# Antibody Fv variants against acyl carrier protein

Target, acyl carrier protein: MAATQEEIVEGLAEIVNEIAGIPTEDVQLDKSFTDDLDVDSLSMVEVVVAAEERFDVKIPDEDVKNLKTVGDAADYILKHQA

Starting Fv, numbered sequentially along each chain: VH: QVQLVQSGAEVKKPGASVKVSCKASGYTFTDYRINWMRQAPGQGLEWMGWINNHIGRTTYADKFQGRVTFTLDTSISTAYMELSRLRSDDTAVYYCAREESEDFGHWLDYWGQGTLVTVSS VL: DVVMTQSPLSLPVTLGQPASISCRSSQSLDEEFLRLNLHWYLQKPGQSPQLLIYLLSKRFSGVPDRFSGSGSGTDFTLKISRVEAEDVGVYYCMQSFTMPYTFGQGTKLEIK

Structure prediction before any mutation:
């Protein structure tokens, strides 16, 4: 149940690759989903939904706006996993 | 103060290629995407794709996939669009524009003056 | 692809009168945590397009307050409270919610 940061980043990379076609090796902690990885607005909705399912967490819409980088998302998931 | 200046008009034969430049000034070039649009005479605007100036990743509209290439020379703050295998229906004014973003929103704030490319036999 | 449909395509207006331009998207552009990615551009005769309104209702720098944008879902409106001679040109809506980015067909505003 409790994933490590590395496992979370790998999972996010797989999700971003499947939804947006971005190479998994490009998905690194300091990369912005939209500015560095070129994930469009609709794809970002899909990424969030997939991350919630994959990591068994809830990410309220209010919190999504603060998840600009892969690291932000990973930190959120780490903090909110049971 | 933000300015995008494009290369001059081009006349080409069908089957040739054209390369349009877009020189940016007044901002940090690598912080923004450059988008390319075209407008056929008397027609509307058509998005061709973008290049991420930070990392060089390109995204092309499906219609242009395989015929268009976007490149950068960051040392001179310049973006390039090359369209190959030109046809007469590629006759258009080609525009570059800077993409600004905020909280997952995206818009094209500053545009180049346009470059007329005429393709005729 | 998201299709953007403008109406009217031709808009003759008496100087000093209000004008309204409609833009409709083929799918909803609403998401709570995302800004509405609907923008308006003006292309004056012989010029490149220029940004008027971004993120539905925000006026770009230097754009007069007689321009306003509104809407939700699939229905969006640009309003000009009092048309001036400098407002002549073709108005385009654009969506950047998803790739490819798409524009409306344009609305040509003329002084009659």
């Amino acid at each position: 149940m409790a994933a490590t940061q590395e496992e979370i980043v790998e999972g996010l990379a797989e999700i971003v690759n499947e939804i947006a076609g971005i190479p998994t090796e490009d998905v690194q902690l300091d990369k912005s989903f939209t500015d560095d990885l070129d994930v469009d607005s609709l794809s970002m909705v899909e990424v969030v939904v997939a991350a919630e399912e994959r990591f068994d967490v809830k990410i309220p819409d209010e919190d999504v706006k603060n998840l600009k980088t892969v690291g932000d998302a990973a930190d959120y998931i780490l903090k909110h996993q049971a | 103060q933000v300015q995008l200046v494009q290369s001059g008009a081009e006349v080409k034969k069908p089957g040739a290629s054209v390369k349009v430049s877009c020189k940016a000034s007044g901002y940090t070039f690598t912080d923004y995407r450059i988008n390319w649009m075209r407008q056929a005479p008397g027609q509307g605007l058509e998005w061709m794709g973008w290049i991420n100036n930070h990392i060089g990743r390109t995204t092309y509209a499906d219609k242009f996939q395989g015929r268009v290439t976007f490149t950068l020379d960051t040392s001179i703050s310049t973006a390039y669009m090359e369209l190959s295998r030109l046809r007469s229906d590629d006759t258009a004014v080609y525009y570059c524009a800077r993409e600004e973003s905020e909280d997952f929103g995206h818009w094209l704030d500053y545009w180049g003056q346009g470059t007329l490319v005429t393709v005729s036999s | 692809d998201v299709v953007m449909t403008q109406s009217p395509l031709s808009l003759p207006v008496t100087l000093g009168q209000p004008a309204s331009i409609s833009c409709r998207s083929s799918q909803s552009l609403d998401e709570e945590f995302l800004r509405l990615n609907l923008h308006w551009y003006l292309q004056k005769p012989g010029q490149s397009p220029q940004l008027l309104i971004y993120l539905l209702s925000k006026r770009f720098s230097g754009v007069p307050d007689r321009f306003s944008g509104s809407g939700s879902g699939t229905d969006f409106t640009l309003k000009i409270s009092r048309v001036e001679a400098e407002d002549v040109g073709v108005y385009y809506c654009m969506q950047s919610f998803t790739m490819p980015y798409t524009f409306g067909q344009g609305t040509k505003l003329e002084i009659k």

All structures and effects on binding described here were computed by a predictive model, and none was measured in a laboratory.

## H:H54K

The predicted effect of lysine at heavy-chain position 54 was positive. In CDR-H2, H:His54 had only grazed target Asp36, whereas H:Lys54 formed a salt bridge with it. Lysine is longer than histidine and more reliably charged, which probably suited this acidic patch. The candidate became the parent, the design on which further substitutions were made.

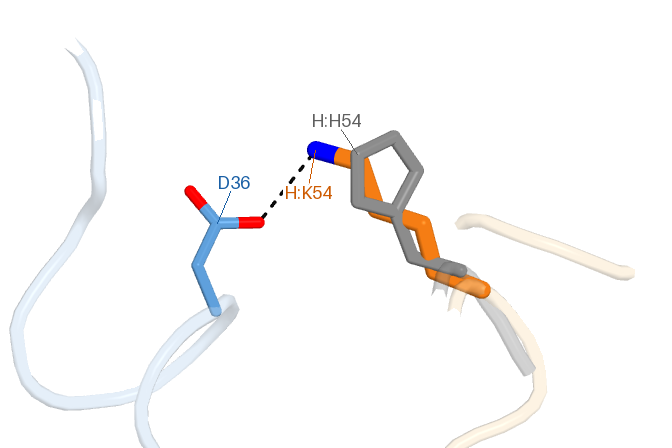
H:H54K beside target Asp36, with the old side chain in gray, the new one in orange and the target in blue. The close-ups each come from a single predicted structure, whose polar contacts are dashed; the description keeps to bonds found in a majority of the models.

## H:R33Q

Glutamine at this CDR-H1 position was far inferior to the parent by the score. H:Arg33 had made a salt bridge with target Asp38 and a hydrogen bond to the backbone of target Thr34. The candidate could not be placed reliably on the target, so its contacts were unknown, but a shorter, neutral side chain could not have supplied that charge pairing. Arginine stayed.

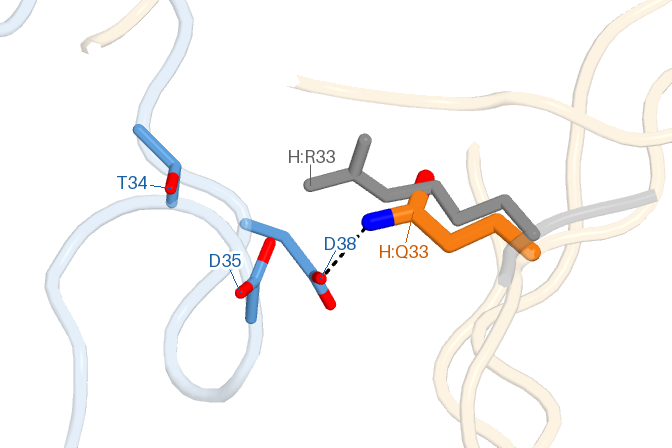
H:R33Q with target Thr34, Asp35 and Asp38.

## H:R57W

This CDR-H2 substitution had a strongly negative predicted effect and was dropped. H:Arg57 had lain against target Ile22 and Asp38, formed salt bridges with Asp26 and Asp38, and donated a hydrogen bond to the Asp36 backbone. With tryptophan, the model found no trustworthy arrangement of the complex. A rigid, uncharged ring was presumably a poor match for these clustered carboxylates.

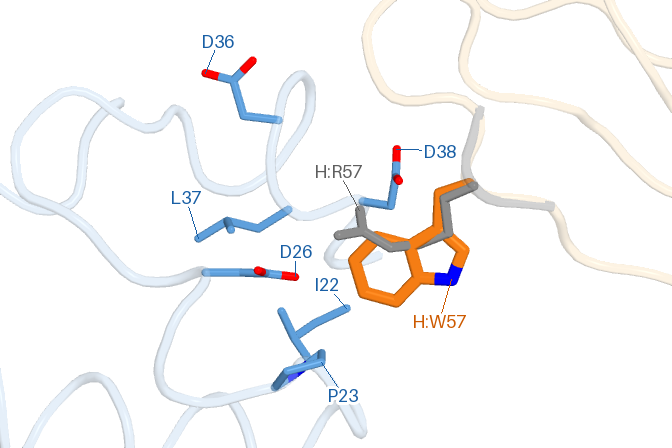
H:R57W laid onto the parent's pose, near target Ile22, Asp26, Asp36 and Asp38.

## H:F104S

By the score, serine at this CDR-H3 position was inferior. The ring of H:Phe104 had rested against target Thr34, Met44 and Lys65; serine preserved only the backbone hydrogen bond to target Ser41. Among other shifts, H:Asp103 lost its salt bridge to target Lys68, and light-chain L:Glu31 came near the like charge of target Asp61. The ring seemed both to cover nonpolar surface and to steady its neighbours, and it was retained.

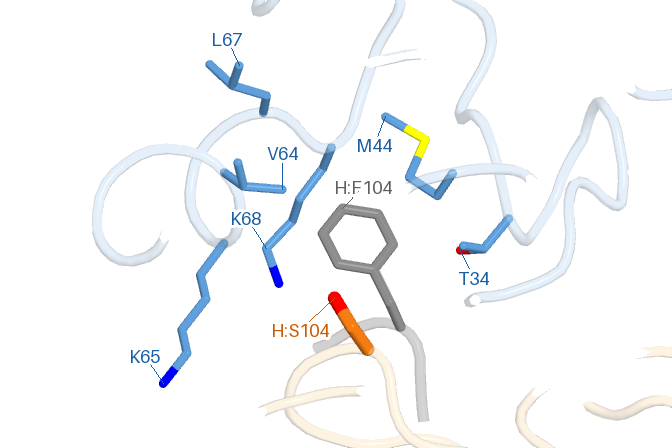
H:F104S among target Thr34, Met44, Val64, Lys65, Leu67 and Lys68.

## H:R57K

Exchanging H:Arg57 for lysine had a negative predicted effect, and the parent stood. No dependable pose emerged to show whether any contact with target Ile22, Asp26, Asp36 or Asp38 survived. Positive charge alone was apparently insufficient. Arginine's flat guanidinium group reaches farther than lysine's amine and can spread hydrogen bonds across separate acceptors.

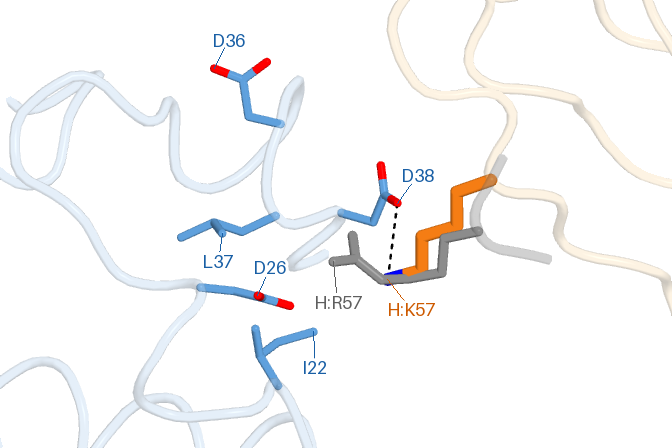
H:R57K with target Ile22, Asp26, Asp36, Leu37 and Asp38.

## H:R57N

The asparagine candidate scored as inferior and was set aside. H:Asn57 only brushed target Asp38, giving up arginine's salt bridges, its bond to the target backbone and its packing against target Ile22. Elsewhere, L:Phe97 stopped packing against target Ser41. The small, neutral amide probably lacked both the reach and the charge for this site.

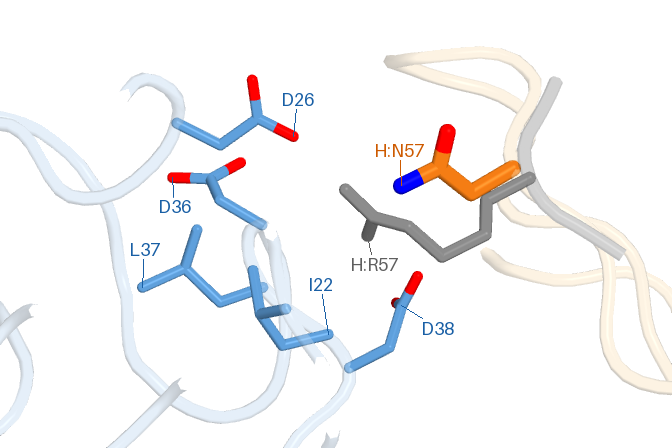
H:R57N near target Ile22, Asp26, Asp36 and Asp38.

## H:S101A

Alanine at this CDR-H3 position scored about level with the parent. H:Ser101 had made only marginal contact with target Asp35 in the parent, and alanine was similarly peripheral to target Thr34. Although the serine hydrogen-bonded to that aspartate in the starting design, its hydroxyl appeared to contribute little. The substitution was not carried forward.

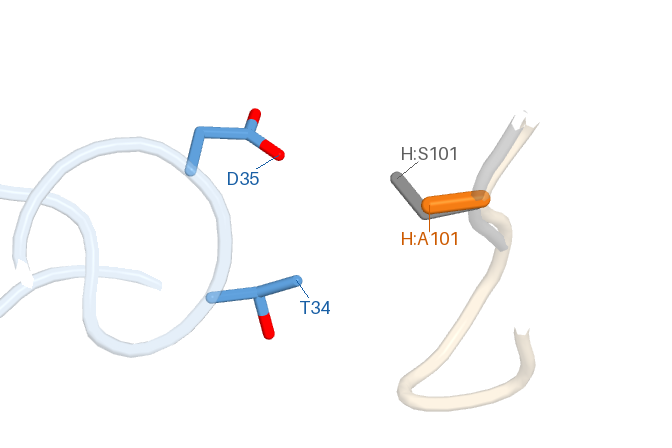
H:S101A beside target Thr34 and Asp35.

## H:R57Q

With glutamine replacing H:Arg57, the predicted effect was negative. Though longer than asparagine, it too made only glancing contact with target Asp38. Packing was also lost between H:Asn52 and target Asp38, L:Phe33 and target Asp61, and L:Phe97 and target Ser41, while L:Leu34 gained contact with target Leu42. Together, the replacements suggested that this site depended on arginine's combination of charge, length and shape, so it remained.

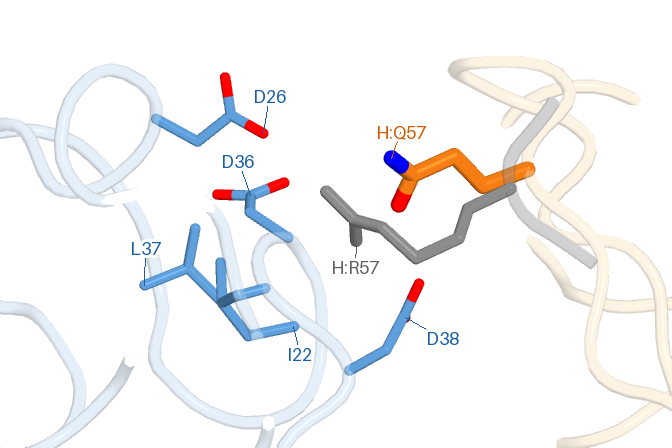
H:R57Q with target Ile22, Asp26, Asp36 and Asp38.

## L:F33V

The predicted effect of valine in this CDR-L1 position was roughly neutral. L:Phe33 had spread across target Val45, Val48, Asp61 and Val64, while valine packed against Val64 alone. Losing that much contact at no clear cost suggested that the ring was gaining little from the surface it covered. The parent was unchanged.

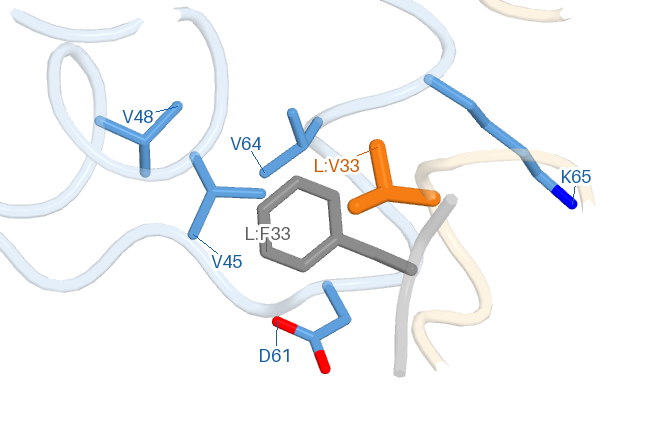
L:F33V among target Val45, Val48, Asp61, Val64 and Lys65.

## L:F33I

Isoleucine at the same position was far superior by the score. It kept phenylalanine's contact with target Val45 but exchanged Val48, Asp61 and Val64 for Ser41, Met44 and Lys65. Alongside it, L:Glu32 gained a salt bridge to target Lys65 and L:Leu34 settled against target Leu42, although L:Phe97 lost its packing against target Ser41 and Leu42.

Isoleucine is branched like valine but reaches farther, without the bulk of a ring, and this may have let the whole loop seat better. The candidate, H:H54K+L:F33I, became the parent.

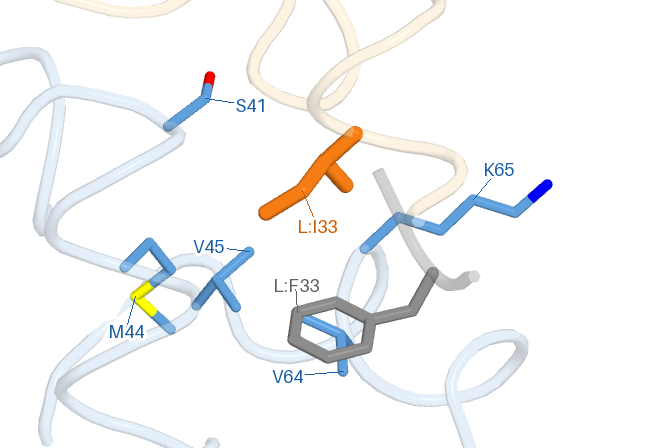
L:F33I with the old binder laid onto the new pose, near target Ser41, Met44, Val45, Val64 and Lys65.

## L:F97H

A large negative predicted effect followed this CDR-L3 substitution. The backbone of L:Phe97 had hydrogen-bonded to the backbones of target Ser41 and Leu42. Histidine kept the Leu42 bond and packed against that residue, but lost the bond to Ser41.

CDR-L1 shifted too: L:Glu32 lost its salt bridge, L:Ile33 traded target Met44 for Asp61, and L:Leu34 left target Leu42. Phenylalanine, which was kept, may have supported the shape of these loops in a way the smaller, polar ring could not.

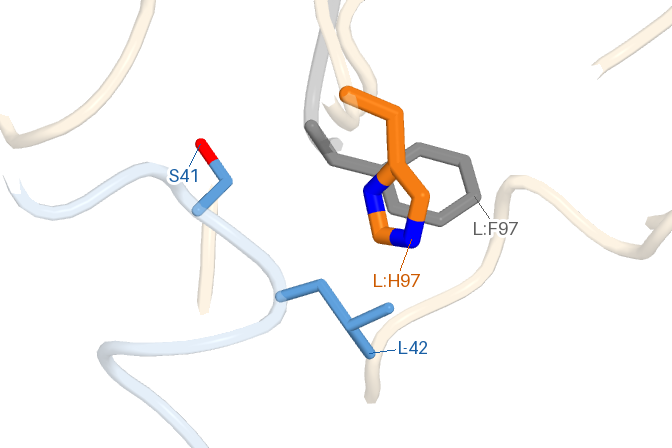
L:F97H beside target Ser41 and Leu42.

## H:I55N

Asparagine at this CDR-H2 position was superior to the parent by the score. H:Ile55 had scarcely reached target Asp36 and Asp38, whereas H:Asn55 hydrogen-bonded to the Asp36 backbone and to Asp38. H:His106 also gained a hydrogen bond to target Thr34. The likely benefit was a hydrogen-bond donor where a nonpolar group had faced acceptors. The substitution joined the parent.

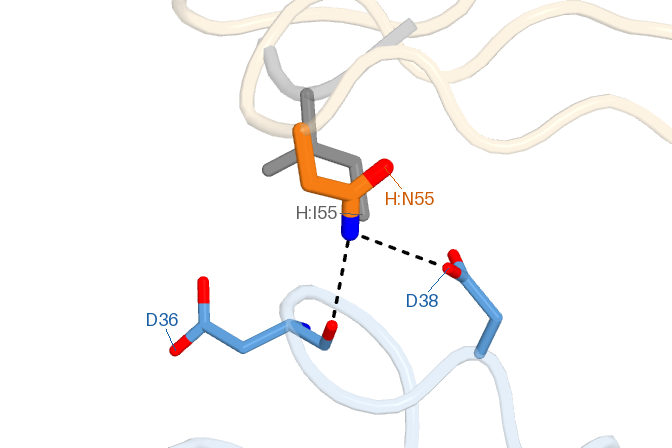
H:I55N with target Asp36 and Asp38.

## H:W107Y

Tyrosine in place of H:Trp107 left the score essentially unchanged. Neither residue made a consistent contact with the target from this part of CDR-H3, which plausibly explained why one aromatic could stand in for the other. The parent kept tryptophan.

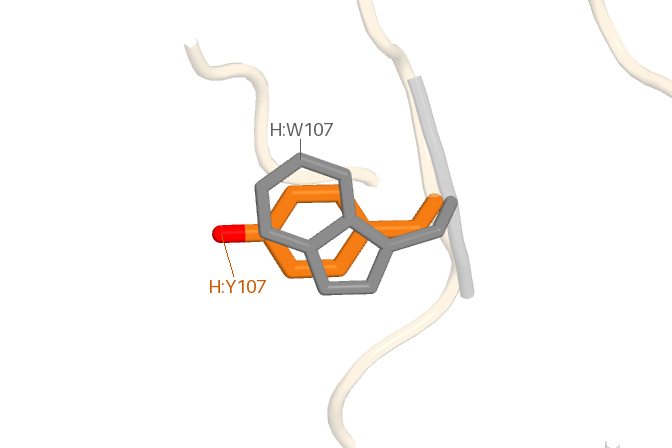
H:W107Y, with no target residue close enough to draw.

## L:L34F

This CDR-L1 candidate was inferior by the score and was not kept. L:Leu34 had nestled against target Ser41, Leu42 and Val45; phenylalanine lay against Met44, Val45 and Val64 instead. L:Glu32 lost its salt bridge to target Lys65 and approached the like charge of target Asp61. In the heavy chain, H:Phe104 lost contact with target Leu67, and the H:His106 hydrogen bond moved from target Thr34 to Asp35. The larger ring seemed to find room at its neighbours' expense.

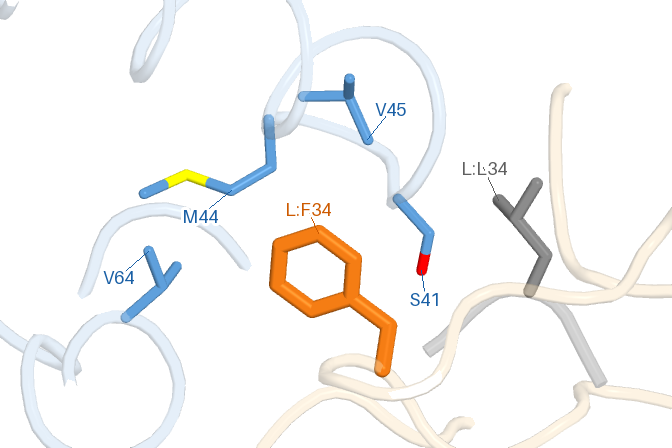
L:L34F with the old binder laid onto the new pose, near target Ser41, Met44, Val45 and Val64.

## L:E32W

The prediction for tryptophan at this CDR-L1 position was negative. L:Glu32 had both packed against target Lys65 and paired with its charge. Tryptophan covered target Asp61, Val64 and Lys65 but could form no salt bridge. Contacts from H:Phe104 to target Leu67 and L:Ile33 to target Val45 disappeared, as did the H:His106 hydrogen bond. Broader packing apparently did not repay these losses, and glutamate stayed.

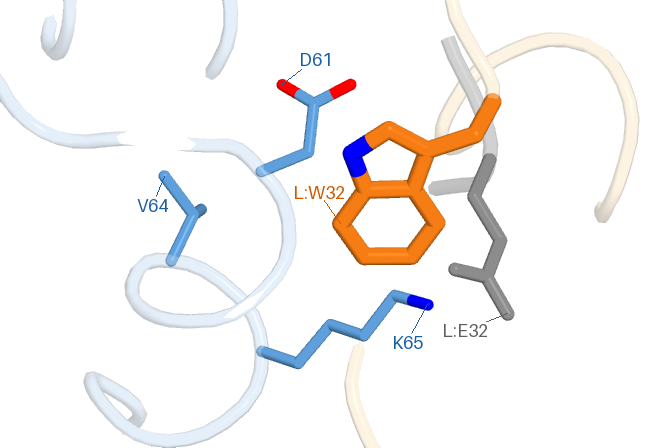
L:E32W with target Asp61, Val64 and Lys65.

## L:I33M

Methionine scored as inferior to the parent's isoleucine. It still lay against target Met44 and Val45, but the backbone hydrogen bond that L:Ile33 made to target Ser41 in this parent was gone, and H:Phe104 no longer packed against target Leu67. Every residue tried here was hydrophobic, so size and shape probably separated them, with flexible methionine holding the loop less precisely. Isoleucine was retained.

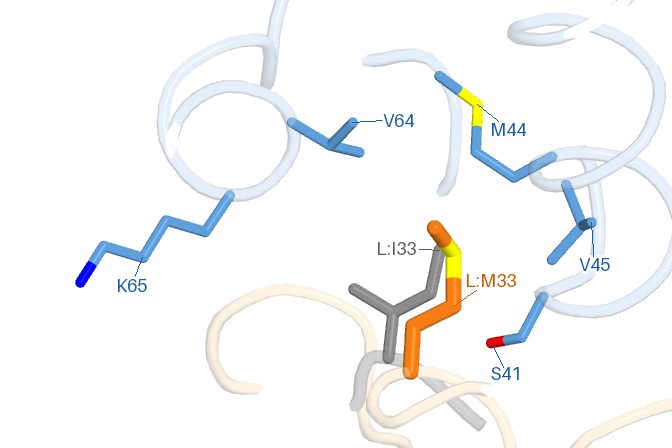
L:I33M among target Ser41, Met44, Val45, Val64 and Lys65.

## H:H106Q

This CDR-H3 substitution had no appreciable predicted effect. H:His106 had packed against and hydrogen-bonded to target Thr34, which glutamine only skimmed. Meanwhile, L:Glu31 packed against target Asp61, the L:Glu32 backbone hydrogen-bonded to it, and L:Ile33 gained packing against target Ser41. Either these gains offset the loss or the histidine contacts mattered little; the structures did not settle which. The parent stood.

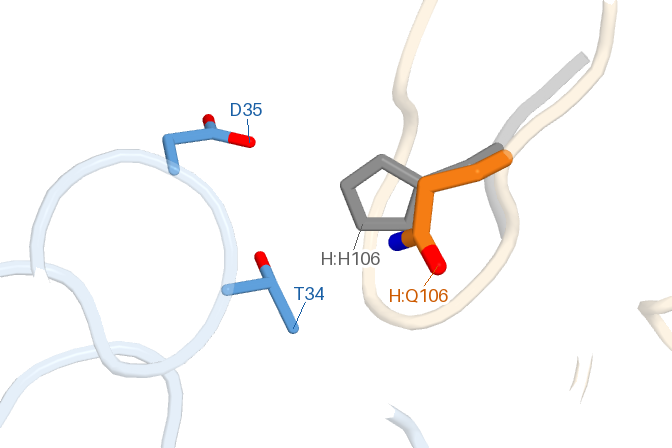
H:H106Q beside target Thr34 and Asp35.

## L:E32A

Trimming L:Glu32 to alanine gave a candidate that was inferior by the score. The packing and salt bridge with target Lys65 gave way to a faint contact with target Asp61, and H:His106 lost its hydrogen bond to target Thr34. Since both a small and a large neutral residue fell short, glutamate's charge was the likely asset, and it was kept.

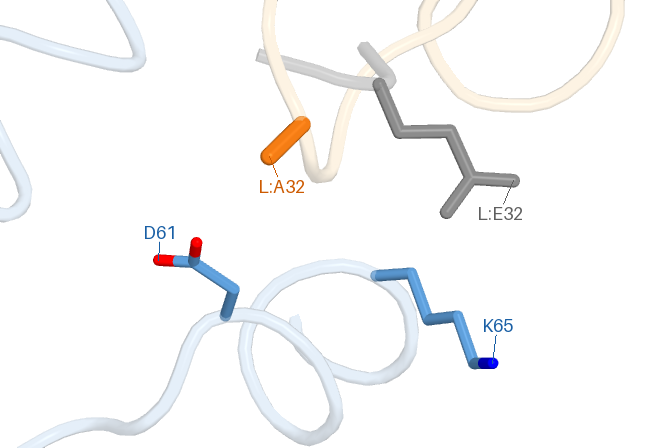
L:E32A with target Asp61 and Lys65.

## H:H54K+H:I55N+L:F33I

This combination was the best design overall. It was far superior to the start by the score, and its interface was predicted with confidence.

Its sequence: VH: QVQLVQSGAEVKKPGASVKVSCKASGYTFTDYRINWMRQAPGQGLEWMGWINNKNGRTTYADKFQGRVTFTLDTSISTAYMELSRLRSDDTAVYYCAREESEDFGHWLDYWGQGTLVTVSS VL: DVVMTQSPLSLPVTLGQPASISCRSSQSLDEEILRLNLHWYLQKPGQSPQLLIYLLSKRFSGVPDRFSGSGSGTDFTLKISRVEAEDVGVYYCMQSFTMPYTFGQGTKLEIK

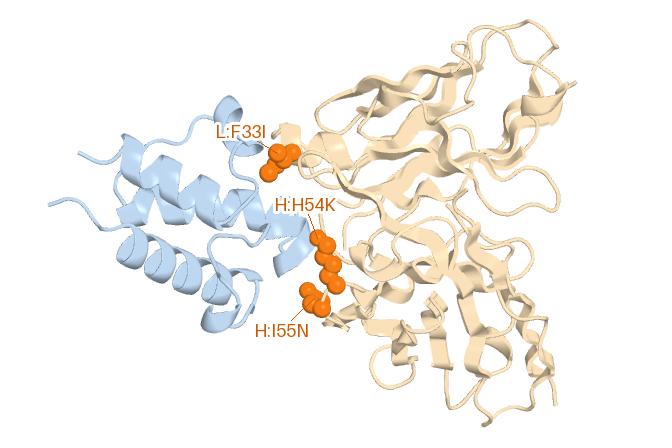
The whole complex, with the target in pale blue, the binder in pale orange and the side chains of H:H54K+H:I55N+L:F33I as orange spheres.

## What the predictions favored against this target

At the target's acidic patch of Asp26, Asp36 and Asp38, the predictions favored positive charges and hydrogen-bond donors: H:Arg33, H:Lys54, H:Asn55 and H:Arg57. At H:Arg57, even lysine was an inadequate replacement. Opposite target Lys65 the preferred charge was negative, supplied by L:Glu32.

Around target Ser41, Leu42, Met44 and Val45, they favored closely fitted hydrophobic side chains: aromatic H:Phe104 and branched, aliphatic L:Ile33 and L:Leu34. L:Phe97 was strongly preferred to histidine, although it met the target through its backbone. H:Ser101, H:His106 and H:Trp107 each tolerated the substitution tried. Other contacts, including H:Asn52 with target Asp38, H:Asp103 with target Lys68, and L:Thr98 and L:Met99 with target Asp40, were not tested by substitution.

The predictions argued against replacing either arginine, neutralizing L:Glu32, putting smaller polar residues at H:Phe104 or L:Phe97, and putting phenylalanine at L:Ile33 or L:Leu34. In CDR-L1, they favored side chains that preserved the salt bridge to target Lys65 and the backbone bond to target Ser41 over those that simply added bulk.